Interviewer: The target is an acyl-CoA thioesterase from a candidate division Zixibacteria bacterium, with this sequence: MYELDINIKLHETDAAGVLFFGNYFKLAHDTYEQYMQSIGFDFRYIIDKASYLILIVHAESDFHKPVYVGDAVRVTMSVEKIRHTSFELVYYVSHKNSQQEGNHFQSLPEGEYNVATVKTVHVVVDKESGKPTSLPDQLKAELEKLIQPA

The starting design is a 71-residue minibinder: SDPEFKLSVRIRYGDREYTFTFNLRLSGDGRLTYTPEVRDDNARAEAEDNSLRIRFRDPDGREDEFLIFLF

Structure prediction before any mutation:
Amino acid sequence: MYELDINIKLHETDAAGVLFFGNYFKLAHDTYEQYMQSIGFDFRYIIDKASYLILIVHAESDFHKPVYVGDAVRVTMSVEKIRHTSFELVYYVSHKNSQQEGNHFQSLPEGEYNVATVKTVHVVVDKESGKPTSLPDQLKAELEKLIQPA
Amino acid sequence: SDPEFKLSVRIRYGDREYTFTFNLRLSGDGRLTYTPEVRDDNARAEAEDNSLRIRFRDPDGREDEFLIFLF
Repeated sequence: MYELDINIKLHETDAAGVLFFGNYFKLAHDTYEQYMQSIGFDFRYIIDKASYLILIVHAESDFHKPVYVGDAVRVTMSVEKIRHTSFELVYYVSHKNSQQEGNHFQSLPEGEYNVATVKTVHVVVDKESGKPTSLPDQLKAELEKLIQPA
Repeated sequence: SDPEFKLSVRIRYGDREYTFTFNLRLSGDGRLTYTPEVRDDNARAEAEDNSLRIRFRDPDGREDEFLIFLF
């Protein structure tokens, strides 16, 4: 799996200091972008040089618990499925530290840290024809490393 | 005609669920355009070059904003 630690900033929250629901998609996307950069498939290369684009055609999110300004969260990304022209990513957003009354943070059981789940479906599309096309071999090989055995 | 894709977005919060569906069209010159399938009086979407901004008001009157990247 690929991980990114993020501190929640004021501009990402509402007047009560609660992270806007839509910013969970941004947290997931930041993780995905950083991962793609780390394996040589940064978005500048894709936009400027590649013969293909990678479009997001589905996004879903389940919000379990609120996150507040100043919280540290960890986004864990893995590959759920790889197809010929598409792949599916799953993200778990968790508190890095937990809040508690009268103290700083304390650890919670792993299942109680999960504040949101995000899933996305990505399709590789040939720029010239606009049709779905096969994943580049190197991209597929890197994505396969993120499929975790049960 | 130009290829079309469906962008679907599903958001679940507690016992609430919101679904937004858009038709995406990739033109021959590489431009992405999209339109909502259904107009929602409590929601609006604004297209940017590589993202879709969705603003909506939930039943409690709280406004939320979603930024969905297309790449």

Where do they meet?

Designer: The binder's first strand pairs with the target strand running from V57 to F63. Its fifth strand lies against a target helix bearing F21, F25 and H29, and its tail reaches target L53 to I56. Every structure and outcome here reflects how a prediction model sees the interface, and none is a laboratory measurement.

Interviewer: The starting design is our incumbent. What comes of Y to W at position 13, E to K at 63 and E to L at 65?

Designer: Binder Y13, in the first strand, rests against target F21 and F63, while binder E63 and E65, in the fifth, only graze the target. Predicted binding is essentially unchanged. The tryptophan meets the same partners, so its larger ring seems to add little.

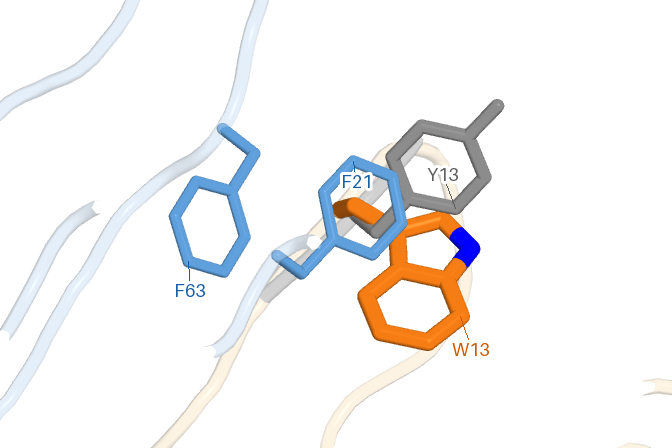
Y to W at position 13, with the old side chain gray, the new one orange, and target F21 and F63 blue. In every panel, a dashed line is a polar contact in that particular model; only those that persist from model to model count as bonds in the text.

Interviewer: What about R to Q at position 12 with F to H at 71?

Designer: Binder R12 makes backbone hydrogen bonds with target S61 and F63. The terminal F71 touches target L53 and L55, and its backbone bonds to target H29. This design is predicted to bind about as well. Glutamine preserves the strand pairing, which may explain why the histidine's much looser contact is tolerated.

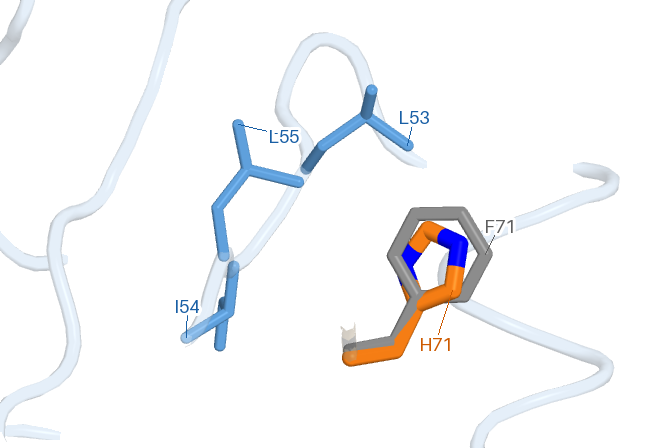
F to H at position 71, with target L53, I54 and L55.

Interviewer: And E to K at position 63 with F to L at 69?

Designer: In the fifth strand, binder E63 skims target F20, and binder F69 leans on target H29. Predicted binding holds level. The lysine finds no lasting partner and the leucine still meets H29, suggesting that this contact needs no aromatic ring.

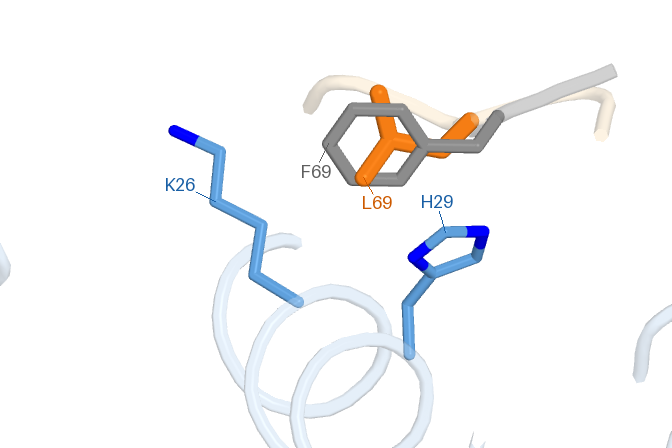
F to L at position 69, beside target K26 and H29.

Interviewer: Suppose we have F to L at both positions 5 and 71.

Designer: Binder F5, in the first strand, sits against target L55, V125 and P132, and binder F71 against target L53 and L55. There is no real change in predicted binding. Binder L5 hardly reaches its patch, while L71 touches target F43, I47 and L53, so losses and gains may cancel.

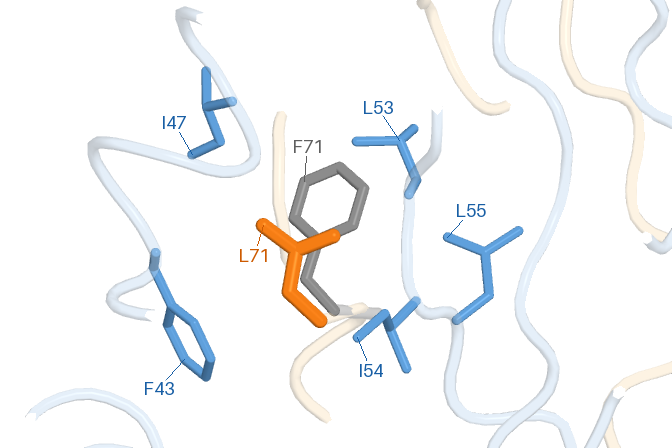
F to L at position 71, among target F43, I47, L53 and L55.

Interviewer: How about S to T at position 8, I to L at 68 and F to L at 71?

Designer: Binder S8 pairs with the target strand and hydrogen-bonds to its H58. Binder I68 touches target F25, and F71 target L53 and L55. Predicted binding stays about the same. The pairing survives, binder L68 keeps F25, and L71 meets target I47 and L53, so these conservative mutations probably fill similar roles.

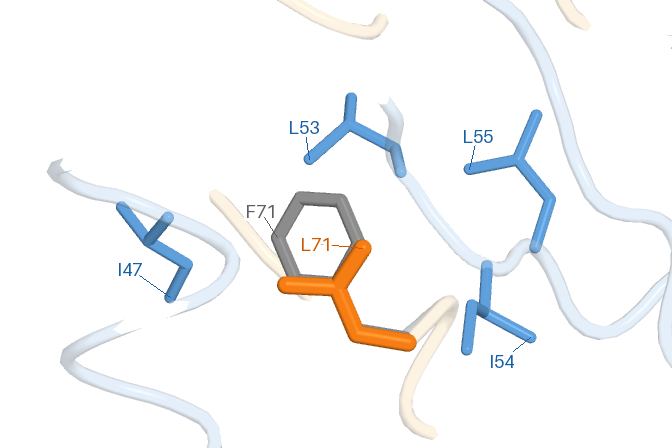
F to L at position 71, near target I47, L53 and L55.

Interviewer: What follows from L to I at position 7, R to K at 62 and F to M at 71?

Designer: Binder L7 contacts target V57, R62 forms a salt bridge with target D14, and F71 lies on target L53 and L55. The design is predicted to bind much like the incumbent. The first two contacts persist, and methionine reaches target I46, I47 and L53, apparently an adequate hydrophobic substitute.

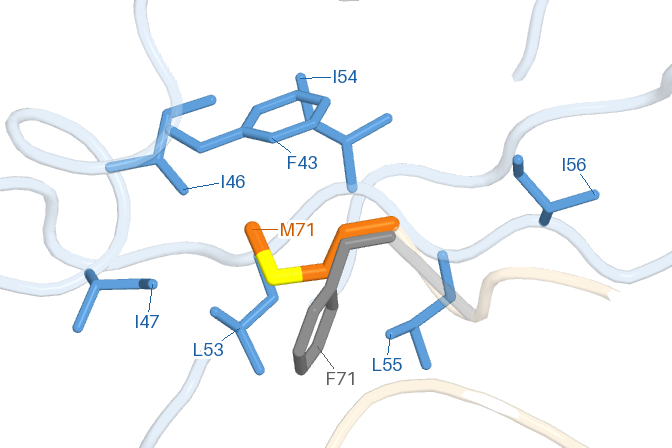
F to M at position 71, with target F43, I46, I47 and L53 to I56.

Interviewer: Take F to P at position 69 with F to V at 71.

Designer: The binder's F69 ring touches target H29, and its F71 ring target L53 and L55. Predicted binding is effectively unchanged. Proline still meets H29, and valine retains only the backbone bond to it. Both rings therefore look dispensable.

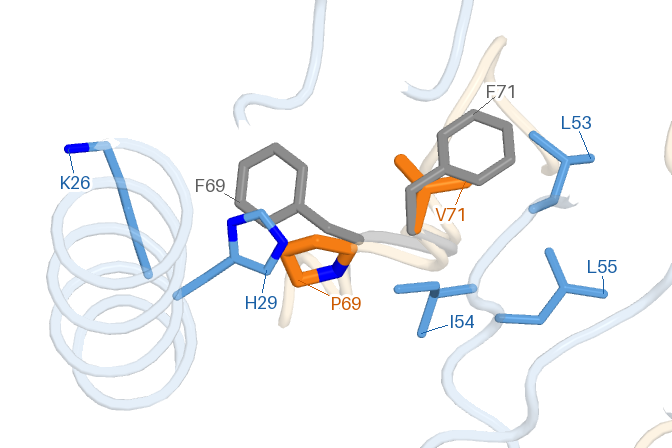
F to V at position 71 and F to P at 69, with target K26, H29 and L53 to L55.

Interviewer: What if F to V at position 71 comes with L to K at 26?

Designer: Binder L26, in the second strand, touches target G130, and F71 has its contacts with target L53 and L55. Again, predicted binding hardly moves. The lysine hydrogen-bonds to the backbone of target K127 and the valine finds target F43, plausibly an even trade.

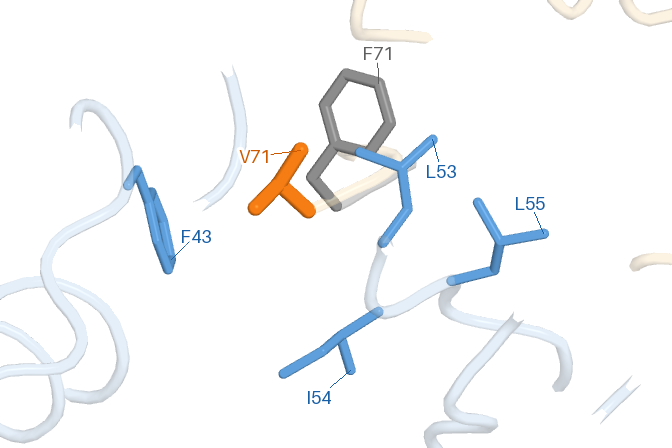
F to V at position 71, with target F43 and L53 to L55.

Interviewer: And S to T at position 8 with E to S at 65?

Designer: Binder S8 bonds to target H58, whereas E65 merely brushes target G22 and N23. The pair leaves predicted binding about where it was. Threonine, which also has a hydroxyl, keeps the bonds here. Binder S65 has no stable contact, but there was probably little to lose.

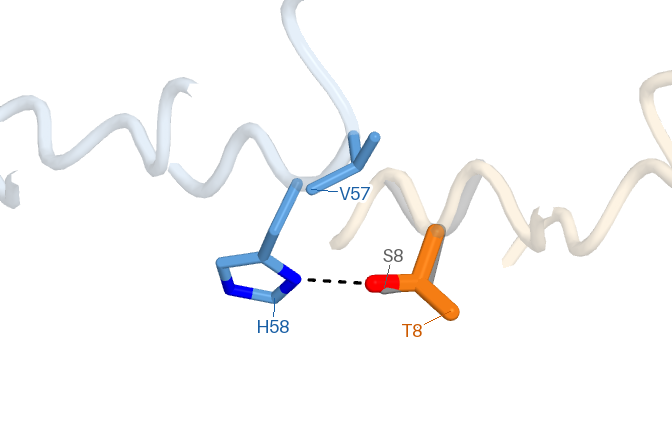
S to T at position 8, beside target V57 and H58.

Interviewer: How does S to E at position 8 fare with F to Y at 71?

Designer: The old serine bonds to target H58, and the old ring rests on target L53 and L55. Predicted binding is comparable to the incumbent's. Glutamate lies against H58 and still hydrogen-bonds to it, and tyrosine keeps both leucines, so the interface seems little disturbed.

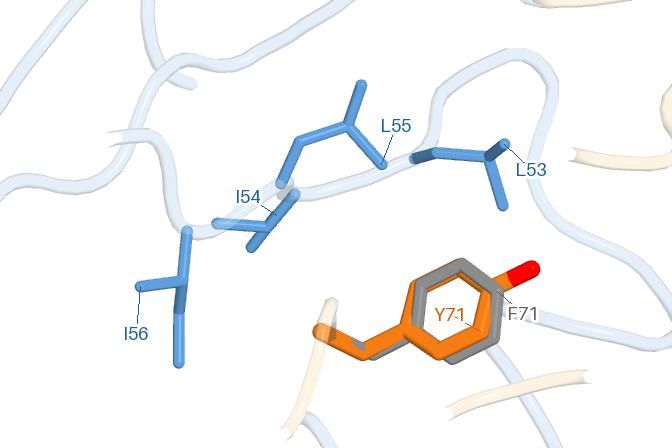
F to Y at position 71, with target L53 to I56.

Interviewer: What happens with P to V at position 3 and I to M at 11?

Designer: Both lie in the binder's first strand, P3 against target G130 and I11 against target F25 and F63. Predicted binding is improved, and this design becomes the incumbent. Valine adds contact with target V125, while methionine keeps both aromatic partners. Valine suits a strand better than proline, and flexible methionine may fit the rings more closely, but neither mutation can be credited alone.

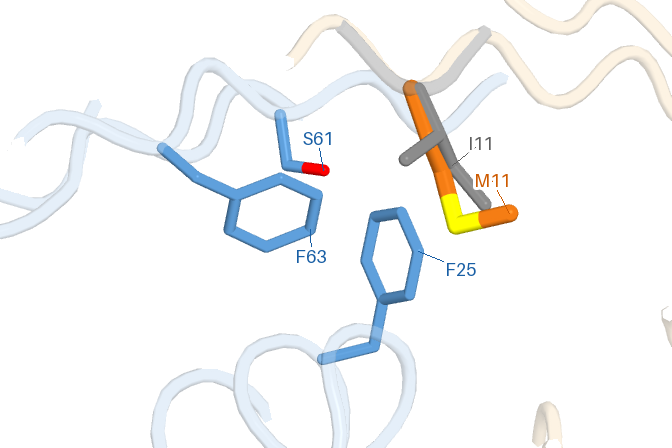
I to M at position 11, with target F25, S61 and F63.

Interviewer: From there, what about Y to Q at position 13, D to Q at 64 and F to I at 71?

Designer: Binder Y13 touches target F21 and F63, D64 in the fifth strand touches target F20, and F71 now meets target I47, L53 and L55. The design is predicted to bind better, so all three mutations carry forward. Binder Q13 keeps target F63, binder Q64 and Y18 settle against target F21, and I71 holds target I47 and the H29 bond. Removing a charge beside aromatic rings may help, though the contributions cannot be separated.

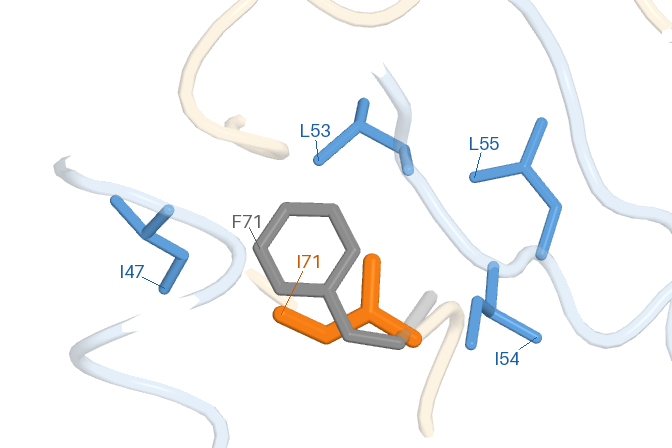
F to I at position 71, with target I47 and L53 to L55.

Interviewer: Consider R to L at position 12, L to E at 70 and I to D at 71.

Designer: Binder R12 has a salt bridge to target D62, L70 pairs its backbone with target I56, and I71 engages target H29 and I47. Predicted binding is sharply reduced. Binder L12 stays paired but loses the bridge, E70 trades backbone pairing for other contacts with I56, and D71 leaves its partners for target F43. Placing acids on this hydrophobic surface is probably costly, and the lost bridge may contribute.

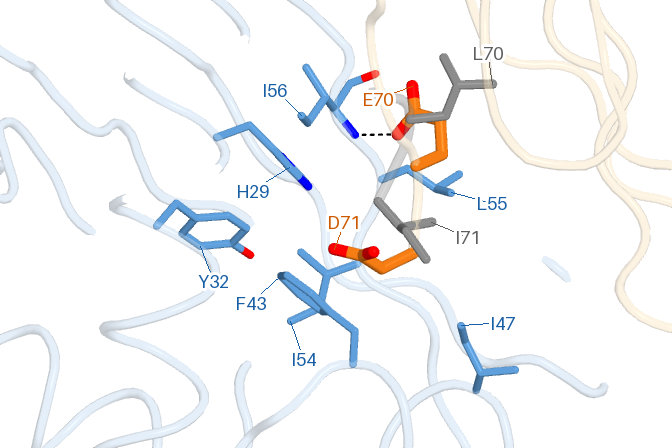
I to D at position 71 and L to E at 70, with target H29, F43, I47, L55 and I56.

Interviewer: What of F to Y at position 5 with F to P at 69?

Designer: In the incumbent, binder F5 lies on target L55 and V57, and F69 on target K26 and H29. Predicted binding is about the same, so the incumbent stays. Tyrosine keeps both partners, while proline keeps only H29, suggesting that the K26 contact is expendable.

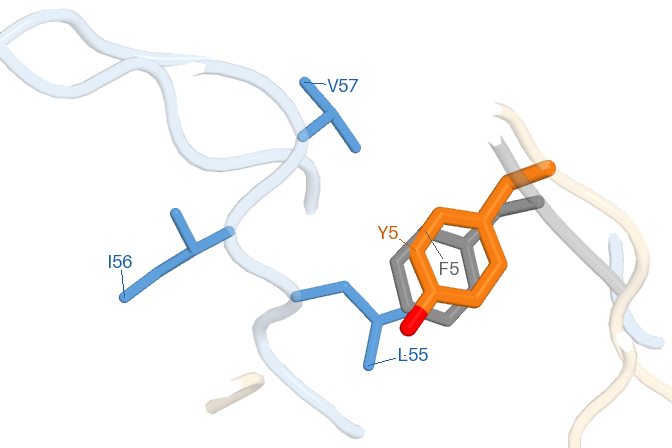
F to Y at position 5, with target L55, I56 and V57.

Interviewer: And V to E at position 9 with R to Q at 10?

Designer: Both sit midway along the paired strand. Binder V9 touches target F25, and R10 pairs with target A59 and S61 while forming a salt bridge to target E60. This design is predicted to bind far worse. Glutamate only grazes A59, glutamine loses S61 and E60, and binder I68 also comes off F25. A charge at a hydrophobic position, together with the missing bridge, likely unsettles the strand.

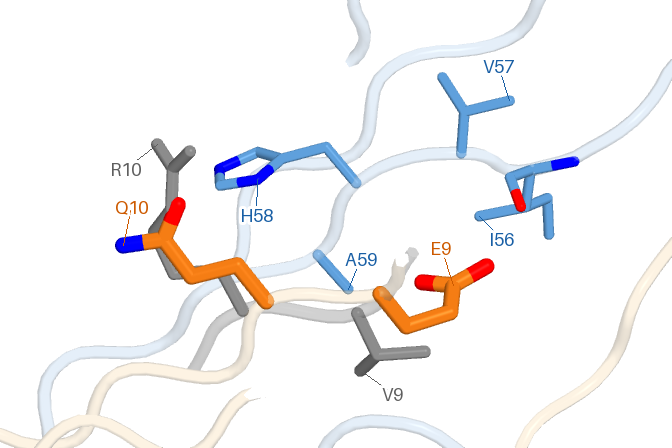
R to Q at position 10 and V to E at 9, with the old binder laid onto the new pose beside target I56 to A59.

Interviewer: How about S to Q at position 8 with F to L at 56?

Designer: Binder S8 bonds to target H58, and F56, in the fourth strand, touches target F21. Here predicted binding is reduced. Glutamine loses a backbone bond to H58, but so did the tolerated glutamate, and leucine still reaches F21. The contacts don't explain the drop, though leucine may cover that ring less well.

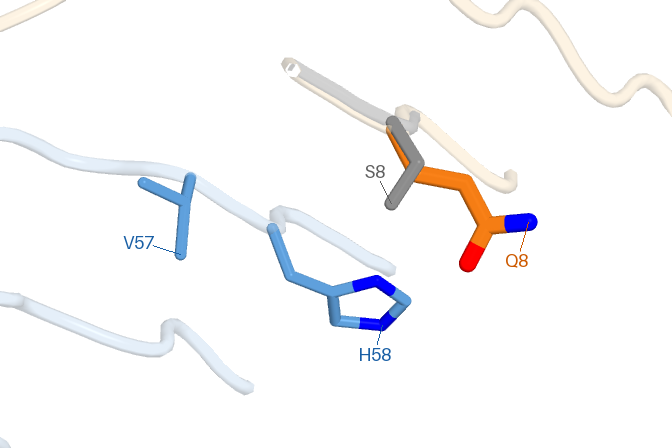
S to Q at position 8, with target V57 and H58.

Interviewer: Suppose K to R at position 6 joins F to Y at 5 and F to P at 69.

Designer: Binder K6 just skirts target V57, while F5 touches target L55 and V57, and F69 target K26 and H29. No clear shift in predicted binding results. Tyrosine and proline behave as before, and arginine seems too peripheral to matter.

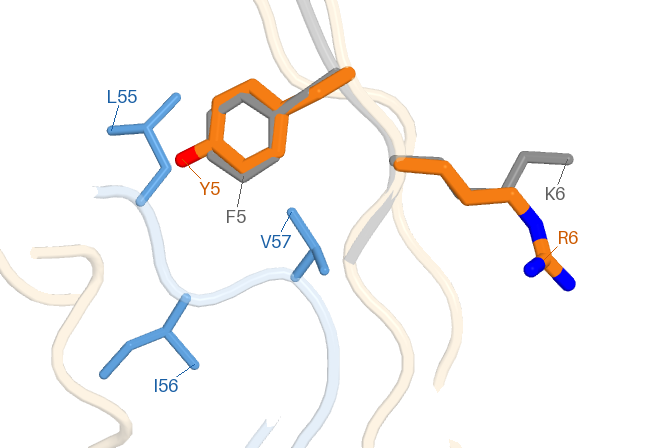
F to Y at position 5 and K to R at 6, with target L55 to V57.

Interviewer: What about S to Y at position 1, R to Y at 12 and Q to W at 64?

Designer: At the binder's tip, S1 brushes target K127 and E128. Its R12 bridges to target D62, and Q64 touches target F21. The combination is predicted to bind worse. Binder Y1 reaches target L53 and K127, Y12 lies over target E60 and D62, and W64 keeps F21. However, the salt bridge goes, binder Q13 leaves target F63, and binder Y18 leaves F21. Lost charge pairing or crowding could be responsible.

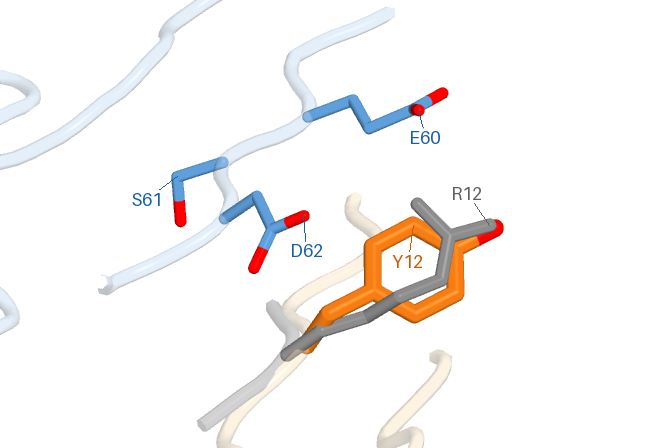
R to Y at position 12, with target E60, S61 and D62.

Interviewer: And F to R at position 5, L to V at 67 and F to Y at 69?

Designer: Binder F5 rests on target L55 and V57, L67 skims target G22 and F25, and F69 meets target K26 and H29. Predicted binding is reduced. Valine remains marginal and tyrosine keeps its partners, but arginine makes only glancing contacts, and binder V3 loses target V125. I suspect the charge over that hydrophobic patch, although it is not tested alone.

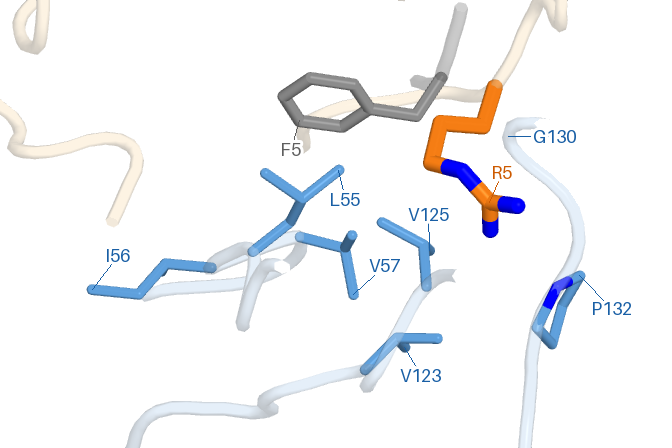
F to R at position 5, with target L55, V57, V123, V125, G130 and P132.

Interviewer: Which design is best overall?

Designer: The incumbent, which carries P to V at position 3, I to M at 11, Y to Q at 13, D to Q at 64 and F to I at 71. It is predicted to bind far better than the start, with a confidently modelled interface. Its sequence is: SDVEFKLSVRMRQGDREYTFTFNLRLSGDGRLTYTPEVRDDNARAEAEDNSLRIRFRDPDGREQEFLIFLI

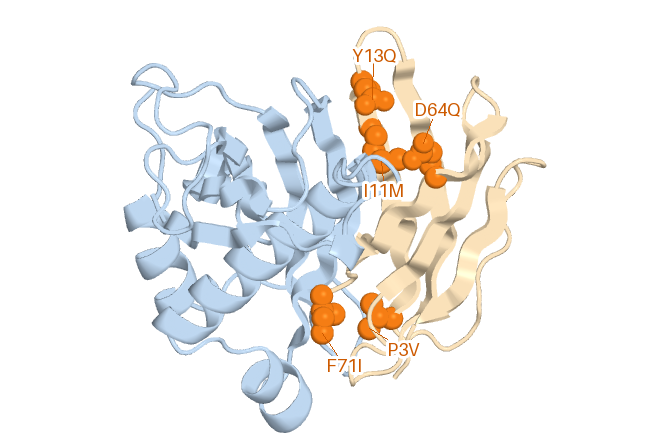
The whole final complex, with the target pale blue, the binder pale orange and the side chains that differ from the start as orange spheres.

Interviewer: So what does this target want from a binder?

Designer: The predictions favor a strand whose positions 8, 10 and 12 pair with the backbone of target V57 to F63, with arginines at 10 and 12 facing target E60 and D62. They favor hydrophobic side chains at binder 9, 11, 66 and 68 around target F25, and binder Y18, F56 and a neutral Q64 around target F21, with Q13 beside target F63. Binder V3 and an aromatic at 5 suit the patch formed by target L55, V57 and V125, though leucine at 5 is tolerated in the starting design. Binder positions 69 and 71 accept a range of uncharged residues.

Since the mutations come in groups, the cautions are inferences. The predictions argue against charges at binder 5, 9, 70 and 71, against giving up the salt bridges, and more tentatively against shrinking position 56 or enlarging 64.